Antibody recognition of a putative zinc-finger domain-containing protein

The target is a putative zinc-finger domain-containing protein from Pseudomonadota, possibly just one domain of it. The site is mostly helical, with an adjoining loop, and mixes nonpolar side chains with glutamines and basic residues.

Target sequence: MMNCEQATQLLSVGMERKLKLKEQAELKMHLLICSGCRQFAQQVQQLRTIIRATKDSSDKPEEKK

The binder is an antibody Fv with this starting sequence: VH: QVQLVQSGAEVKKPGASVKVSCKGSGYDFEDFFVHWVRQAPGQRLEWIGEIAPRYDFKKYNQKFKGRVTLTVDISASTAYMELSSLRSEDTAVYYCARLPEGFFHVEGDDIWGQGTLVTVSS VL: DVVMTQSPLSLPVTPGEPASISCRSSQSLLESNGLSTLNWYLQKPGQSPQLLIYGISNRASGVPDRFSGSGSGTDFTLKISRVEAEDVGVYYCMQASILSITFGQGTKVEIK

Co-folded model of the target and the binder:
Amino acid sequence: MMNCEQATQLLSVGMERKLKLKEQAELKMHLLICSGCRQFAQQVQQLRTIIRATKDSSDKPEEKK
Amino acid sequence: QVQLVQSGAEVKKPGASVKVSCKGSGYDFEDFFVHWVRQAPGQRLEWIGEIAPRYDFKKYNQKFKGRVTLTVDISASTAYMELSSLRSEDTAVYYCARLPEGFFHVEGDDIWGQGTLVTVSS
Amino acid sequence: DVVMTQSPLSLPVTPGEPASISCRSSQSLLESNGLSTLNWYLQKPGQSPQLLIYGISNRASGVPDRFSGSGSGTDFTLKISRVEAEDVGVYYCMQASILSITFGQGTKVEIK
């Protein structure tokens, strides 16, 4: 069974590449029982959203407020 | 060819149970979640639950917890959904599916069984 | 539990015209407990559902580029730039997380 170090590493790797379905399944099982890793996963997802928003802003004219 | 093939239609009386089978072929069946989804006539799709064959992992929609049991026979590449204490509102088409779970941009085709009509009538 | 709400529920269209379907989640998919995402499905009459869009905006294999998805947080949109007769059926949005999967009510698209 995946431990917290493996789970957090895999969540970080997921920012760089698509996770294989097997990796996703193992990670999902860990996240169902580990609230600390769920919180880390949310932080990773929020960071990815910020990075995407920053790239979109730099690539397109900003709309007037 | 990658496919999910389900058992045939069932007619049941209220209070009975039904067990629907779902056989996967053309892919490594034991390496993917199997999801179960139903659709009552004229109603939305409704997720029942999921099972991870290799890891003996199950998760159920709260609405069905206590009445539904998901199992797998890995050697037969077959998943089963059993629904007990049937009532008329359980009349629906029941699907098994391999769904893409995209929380990390997982890429894959969805695969749906052909559906199994379960009719519950007095 | 995340509730998905679609609008409209019935969408009569003229072939060649654009169509737009809205899906709103009861809680932000960025802040939900368990890494949520949003997919779109089409169920053609008499068929099993088929995936159109996964991960908000990614077209599934073989899906024409007239289909596009967008949105974030709680508000998501499926657009068909130019409706064709083969596009009739019921469209569902689906939220997927490690806790549960929930579908919208469906939007029935039909030729008027």
């Amino acid at each position: 069974m995946m431990n917290c170090e493996q789970a957090t590493q895999l969540l970080s790797v997921g920012m760089e590449r698509k996770l294989k379905l097997k990796e996703q399944a193992e990670l999902k099982m860990h996240l169902l029982i580990c609230s600390g890793c769920r919180q880390f996963a949310q932080q990773v997802q929020q960071l990815r959203t910020i990075i995407r928003a920053t790239k979109d802003s730099s690539d397109k004219p900003e709309e007037k407020k | 060819q990658v496919q999910l093939v389900q058992s045939g239609a069932e007619v049941k009386k209220p209070g009975a149970s039904v067990k629907v089978s779902c056989k996967g072929s053309g892919y490594d069946f034991e390496d993917f979640f199997v999801h179960w989804v139903r659709q009552a006539p004229g109603q939305r799709l409704e997720w029942i639950g999921e099972i991870a064959p290799r890891y003996d992992f199950k998760k159920y929609n709260q609405k069905f917890k206590g009445r539904v049991t998901l199992t797998v026979d890995i050697s037969a590449s077959t998943a089963y959904m059993e629904l007990s204490s049937l009532r008329s509102e359980d009349t629906a088409v029941y699907y098994c599916a391999r769904l893409p779970e995209g929380f990390f941009h997982v890429e894959g085709d969805d695969i749906w069984g052909q559906g199994t009509l379960v009719t519950v009538s007095s | 539990d995340v509730v998905m709400t679609q609008s409209p529920l019935s969408l009569p269209v003229t072939p060649g015209e654009p169509a737009s379907i809205s899906c709103r989640s009861s809680q932000s998919l960025l802040e939900s407990n368990g890494l949520s995402t949003l997919n779109w499905y089409l169920q053609k009459p008499g068929q099993s559902p088929q995936l159109l869009i996964y991960g908000i905006s990614n077209r599934a294999s073989g899906v024409p580029d007239r289909f596009s998805g967008s949105g974030s947080g709680t508000d998501f949109t499926l657009k068909i730039s130019r409706v064709e007769a083969e596009d009739v059926g019921v469209y569902y949005c689906m939220q997927a997380s490690i806790l549960s999967i929930t579908f919208g009510q469906g939007t029935k698209v039909e030729i008027k």

Binder residues are marked HC (heavy chain) or LC (light chain), and unmarked residues belong to the target. Numbering is sequential along each chain. All structures and binding effects here are computed, not measured.

The first round makes HC p.Val106Lys, replacing a valine with no steady target contact. With this replacement, the binder is predicted to grip the target worse, and valine stays. The variant cannot be placed reliably, so contacts offer no explanation.

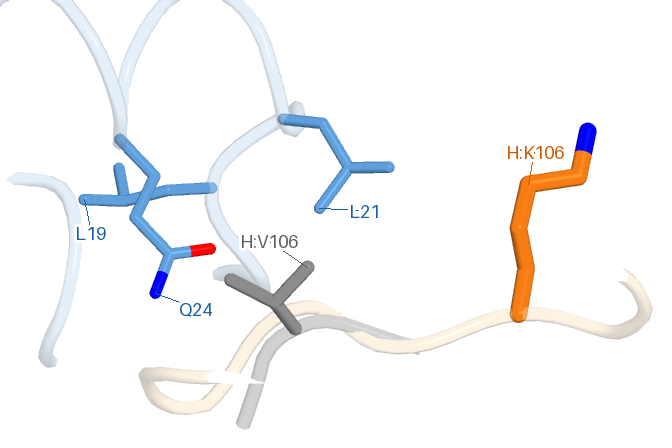
HC p.Val106Lys is overlaid on the earlier pose near Leu19, Leu21 and Gln24, with the old side chain gray, the new one orange and target residues blue. Dashes in these pictures mark polar contacts in a single prediction; the text follows the consensus of the predictions, so the two can differ.

Round two, HC p.His105Glu, replaces a histidine that only grazes Lys18 and Arg48. The replacement stabilizes the modelled complex and is kept. Glutamate forms a salt bridge with Lys18, and its backbone hydrogen-bonds to Arg48 and Arg52. Next door, HC Phe104 trades Leu11 and Gly14 for Gln24 and Leu27. A negative charge probably suits these basic surroundings.

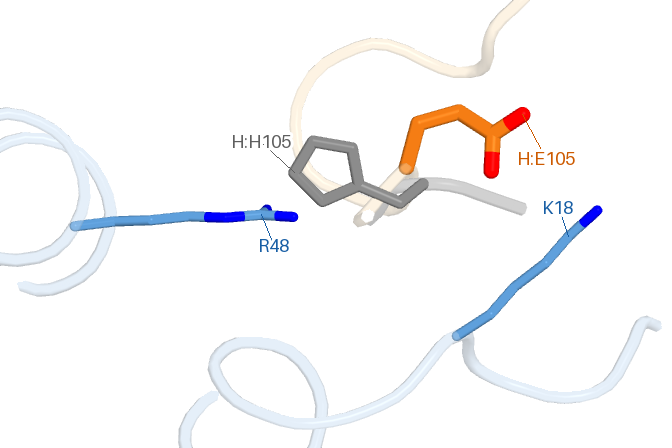
HC p.His105Glu is shown with target Lys18 and Arg48.

In round three, LC p.Leu30Ser shortens a residue whose backbone hydrogen-bonds to Gln46. The computed effect, judged against the best design so far, is neutral, and leucine stays. Serine only brushes Gln42 and Gln46, suggesting that the lost bond contributes little.

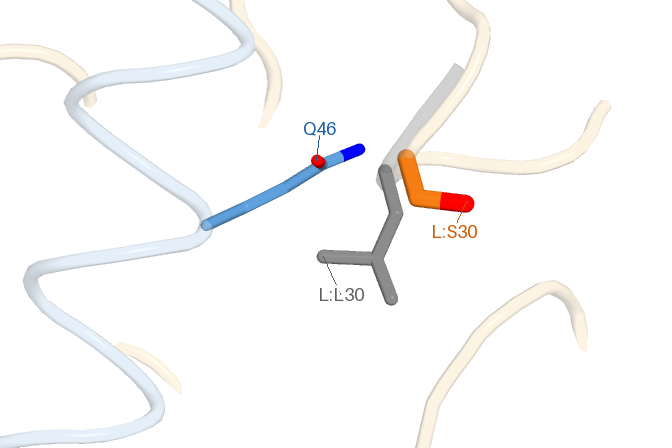
LC p.Leu99Phe

Correction note: the caption above should read as LC p.Leu30Ser with target Gln46.

Round four, LC p.Leu99Phe, enlarges a side chain that scarcely reaches Leu32. It leaves the antibody a stronger predicted binder and is carried forward. The ring rests against Leu32 and Arg38, and HC Phe103 gains contact with Ala41, although LC Ser36 loses its backbone bond to Gln45. The broader side chain likely covers surface that leucine leaves exposed.

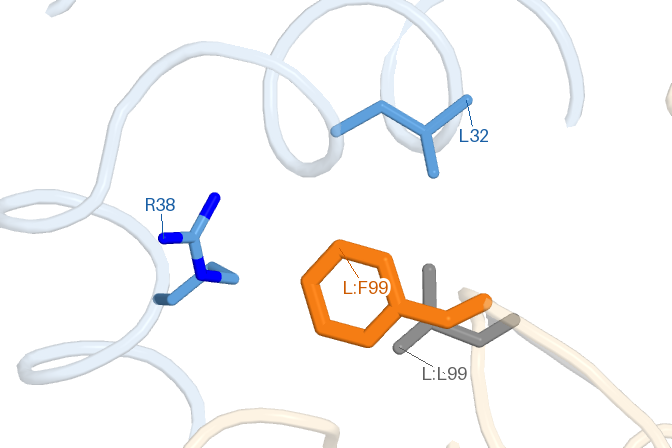
LC p.Leu99Phe is shown with target Leu32 and Arg38.

Round five, HC p.Pro100Leu, replaces a proline with no lasting target contact. Predicted binding is greatly improved, and leucine is kept. Its backbone hydrogen-bonds to Gln24 and the pose shifts: HC Asp31 forms a salt bridge with Lys22, while HC Phe32 takes over Leu21 from HC Phe33 and HC Ala52. A freer backbone and a larger nonpolar side chain may together permit this seating.

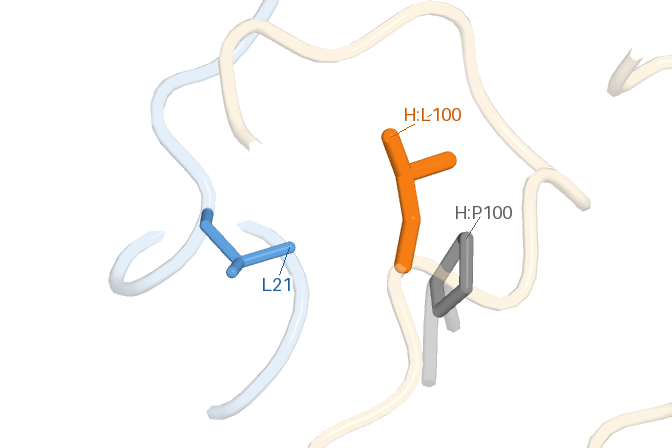
HC p.Pro100Leu is shown with target Leu21, the earlier binder overlaid on the variant's pose.

In round six, LC p.Gly34Pro replaces a glycine in faint contact with Gln42. The binder is expected to grip the target about the same, so glycine stays. Proline packs against Gln42, but LC Asn33 loses its backbone bond to that residue, and the two changes may cancel.

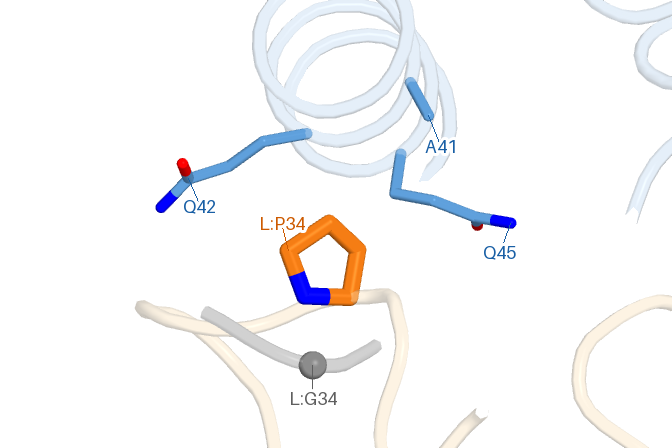
LC p.Gly34Pro is overlaid near target Ala41, Gln42 and Gln45.

Round seven, HC p.Phe57Tyr, adds a hydroxyl to a ring lying against Met29 and Leu32. It strongly destabilizes the predicted complex and is dropped. Tyrosine keeps Met29 but leaves Leu32 for Ala25 and Lys28. The pose shifts, separating HC Asp31 from Lys22 and HC Phe32 from Leu21. The hydroxyl is probably costly to bury on this nonpolar patch.

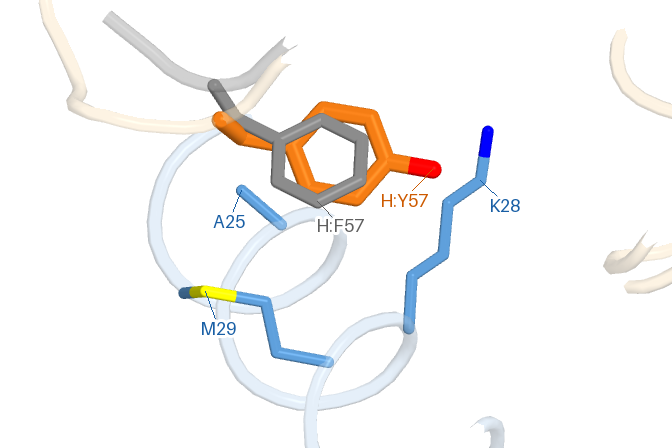
HC p.Phe57Tyr is overlaid near target Ala25, Lys28 and Met29.

Round eight, HC p.Phe33Leu, removes a ring that spans Ala25, Lys28, Met29 and Leu32. The computed effect on binding is a large reduction, and phenylalanine stays. Leucine only skims Lys28, and HC Glu101 and HC Phe103 also lose packing against that lysine. The ring appears both to cover the helix face and to support neighbouring contacts.

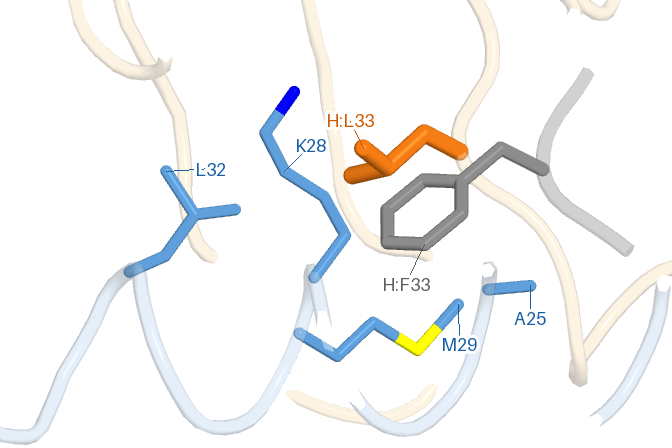
HC p.Phe33Leu is shown with target Ala25, Lys28, Met29 and Leu32.

In round nine, LC p.Ser32Met alters a residue whose backbone hydrogen-bonds to Gln42. It leaves an equally good predicted binder and is not adopted. Methionine keeps the same bond, which presumably depends little on the side chain.

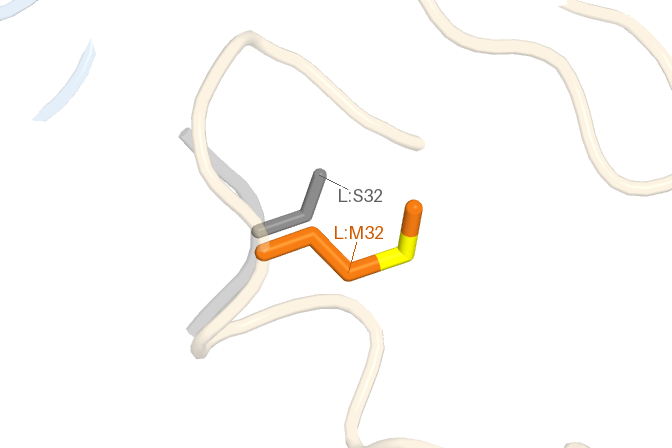
LC p.Ser32Met is shown with no target residue near enough to draw.

Round ten, HC p.Leu100Ser, replaces the leucine whose backbone bonds to Gln24. Modelled binding is severely impaired, and leucine stays. Serine holds no steady contact, and the pose shifts, breaking the Lys22 salt bridge and returning Leu21 to HC Phe33 and HC Ala52. Serine has the backbone NH that proline lacks, so leucine's advantage over both likely involves its nonpolar bulk.

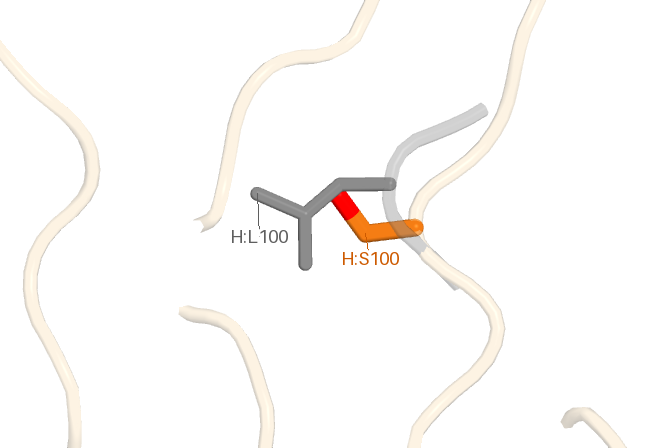
HC p.Leu100Ser is shown as an overlay, with no target residue near enough to draw.

Round eleven, HC p.Glu107Tyr, replaces a glutamate that lies against Lys18 and pairs its backbone with those of Leu19 and Leu21. The binder is predicted to grip the target far worse, and glutamate stays. Tyrosine makes no stable contact, and the pose again moves at the expense of the Lys22 salt bridge. The bulky, uncharged ring may be incompatible with close pairing along this loop.

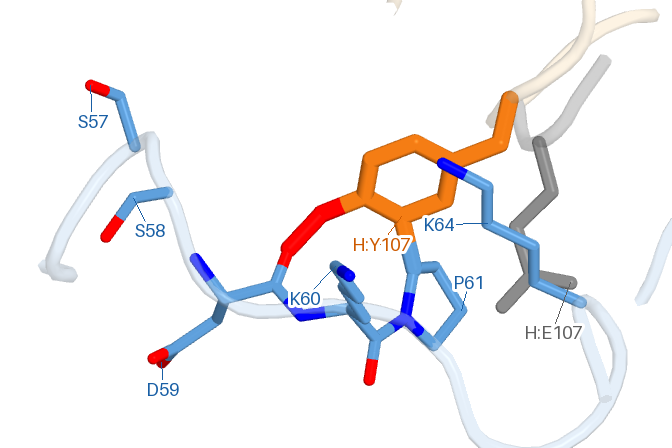
HC p.Glu107Tyr is overlaid near target Ser57 through Pro61 and Lys64.

In round twelve, HC p.Phe104Pro removes a ring touching Leu11, Leu19, Gln24 and Leu27. It leaves the computed stability of the complex about unchanged and is not kept. Proline contacts Leu11, Gly14, Leu19 and Leu27, while HC Phe103 moves toward Val44 and Gln45. A compact nonpolar residue apparently covers this patch adequately.

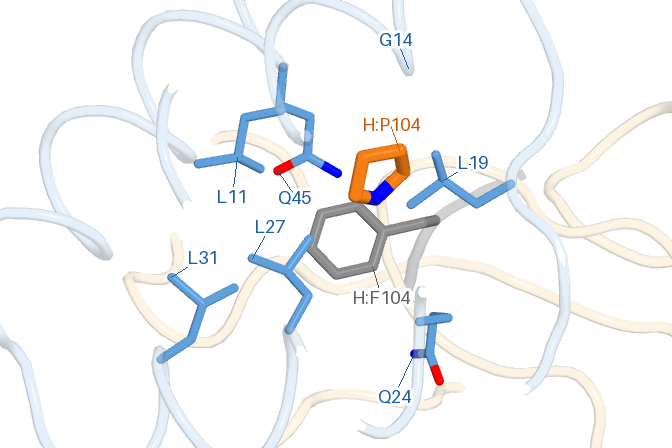
HC p.Phe104Pro is shown with target residues including Leu11, Gly14, Leu19 and Leu27.

Round thirteen, HC p.Glu101Tyr, replaces a glutamate that packs against Lys28 and forms a salt bridge with it. The predicted effect is neutral, and glutamate remains in the best design so far. Tyrosine lies against Gln24, and HC Phe103 gains contacts with Gln45 and Arg48. These may offset the lost bridge, especially as HC Glu50 offers Lys28 another acidic partner.

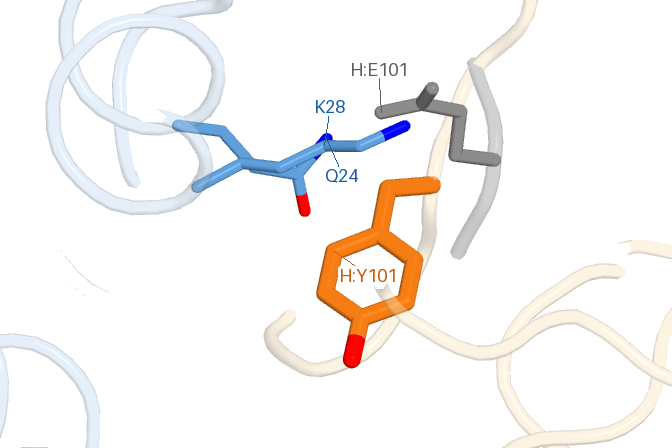
HC p.Glu101Tyr is shown with target Gln24 and Lys28.

Round fourteen, HC p.Ala52Phe, enlarges a residue that just reaches Met29. It yields a stronger predicted binder and is kept. The ring settles against Ala25 and Met29. Elsewhere, HC Tyr55 gains a hydrogen bond to the Met1 backbone, the HC Gly102 backbone bonds to Gln24, and HC Phe103 leaves Gln24 and Lys28 for Gln45. Phenylalanine probably fills space that alanine leaves open.

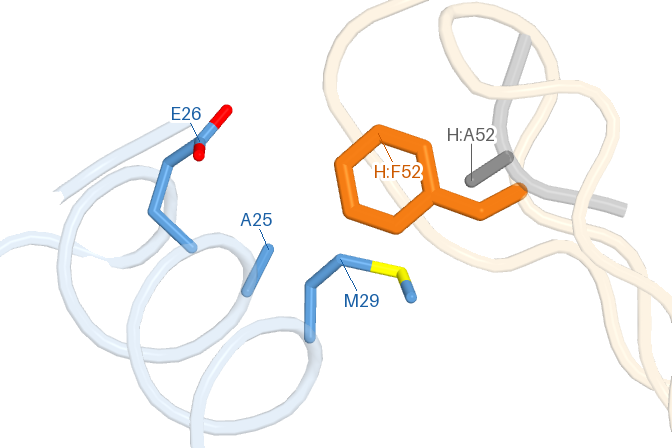
HC p.Ala52Phe is shown with target Ala25, Glu26 and Met29.

In round fifteen, LC p.Leu35Pro replaces a leucine touching Leu31, Ala41 and Gln42. Expected binding is essentially unchanged, and leucine stays. Proline retains Leu31 and Ala41, which seems to be enough.

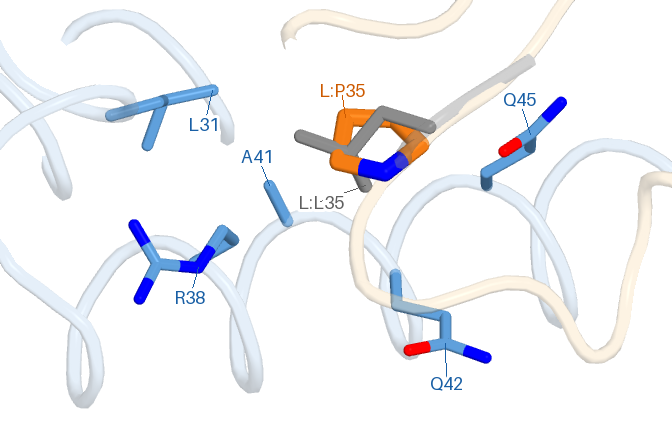
LC p.Leu35Pro is shown with target Leu31, Arg38, Ala41, Gln42 and Gln45.

Round sixteen, LC p.Asn33Asp, puts a charge on a residue in marginal contact with Arg38 and Gln42. The binder is predicted to grip about as well, and asparagine stays. Aspartate is equally marginal, probably too loosely placed to pair with Arg38.

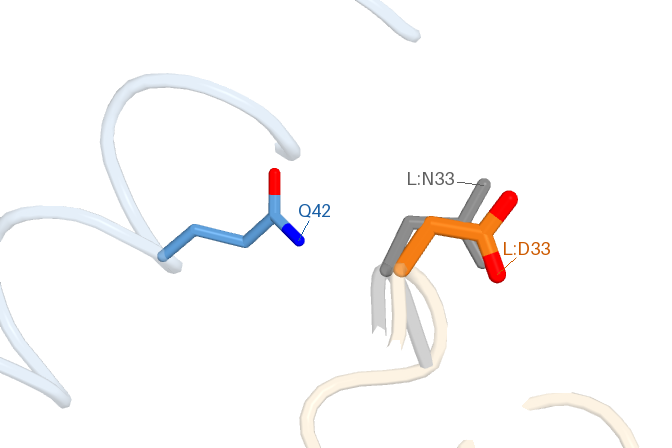
LC p.Asn33Asp is shown with target Gln42.

The best design overall carries HC p.Ala52Phe/p.Pro100Leu/p.His105Glu and LC p.Leu99Phe. It is predicted to bind far better than the start, and its interface is modelled with confidence.

Final sequence: VH: QVQLVQSGAEVKKPGASVKVSCKGSGYDFEDFFVHWVRQAPGQRLEWIGEIFPRYDFKKYNQKFKGRVTLTVDISASTAYMELSSLRSEDTAVYYCARLLEGFFEVEGDDIWGQGTLVTVSS VL: DVVMTQSPLSLPVTPGEPASISCRSSQSLLESNGLSTLNWYLQKPGQSPQLLIYGISNRASGVPDRFSGSGSGTDFTLKISRVEAEDVGVYYCMQASIFSITFGQGTKVEIK

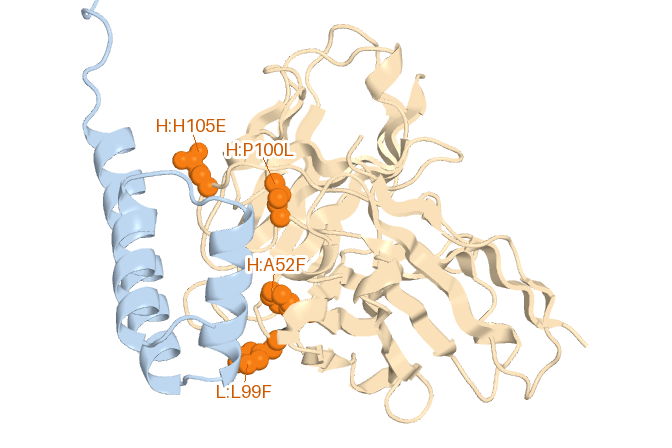
The final complex shows the target in pale blue and the binder in pale orange, with side chains that differ from the start as orange spheres.

On this target, the predictions favor broad nonpolar rings over the helix face from Ala25 to Leu32: phenylalanine at HC 33, HC 52, HC 57 and LC 99. They also favor leucine at HC 100, which packs against Leu21 in the final model, and glutamates at HC 105 and HC 107, which there lie against Lys18 and pair backbones with the target loop. Salt bridges reach Lys22 from HC Asp31, and Lys28 from HC Glu50 and the replaceable HC Glu101. HC 104 accepts proline, and the replacements tried at LC 30 and LC 32 to 35 make little predicted difference.

The predictions disfavor lysine at HC 106 and, more strongly, leucine at HC 33, proline or serine at HC 100, and tyrosine at HC 57 or HC 107. They favor preserving the pose in which HC Asp31 meets Lys22 and HC Phe32 covers Leu21.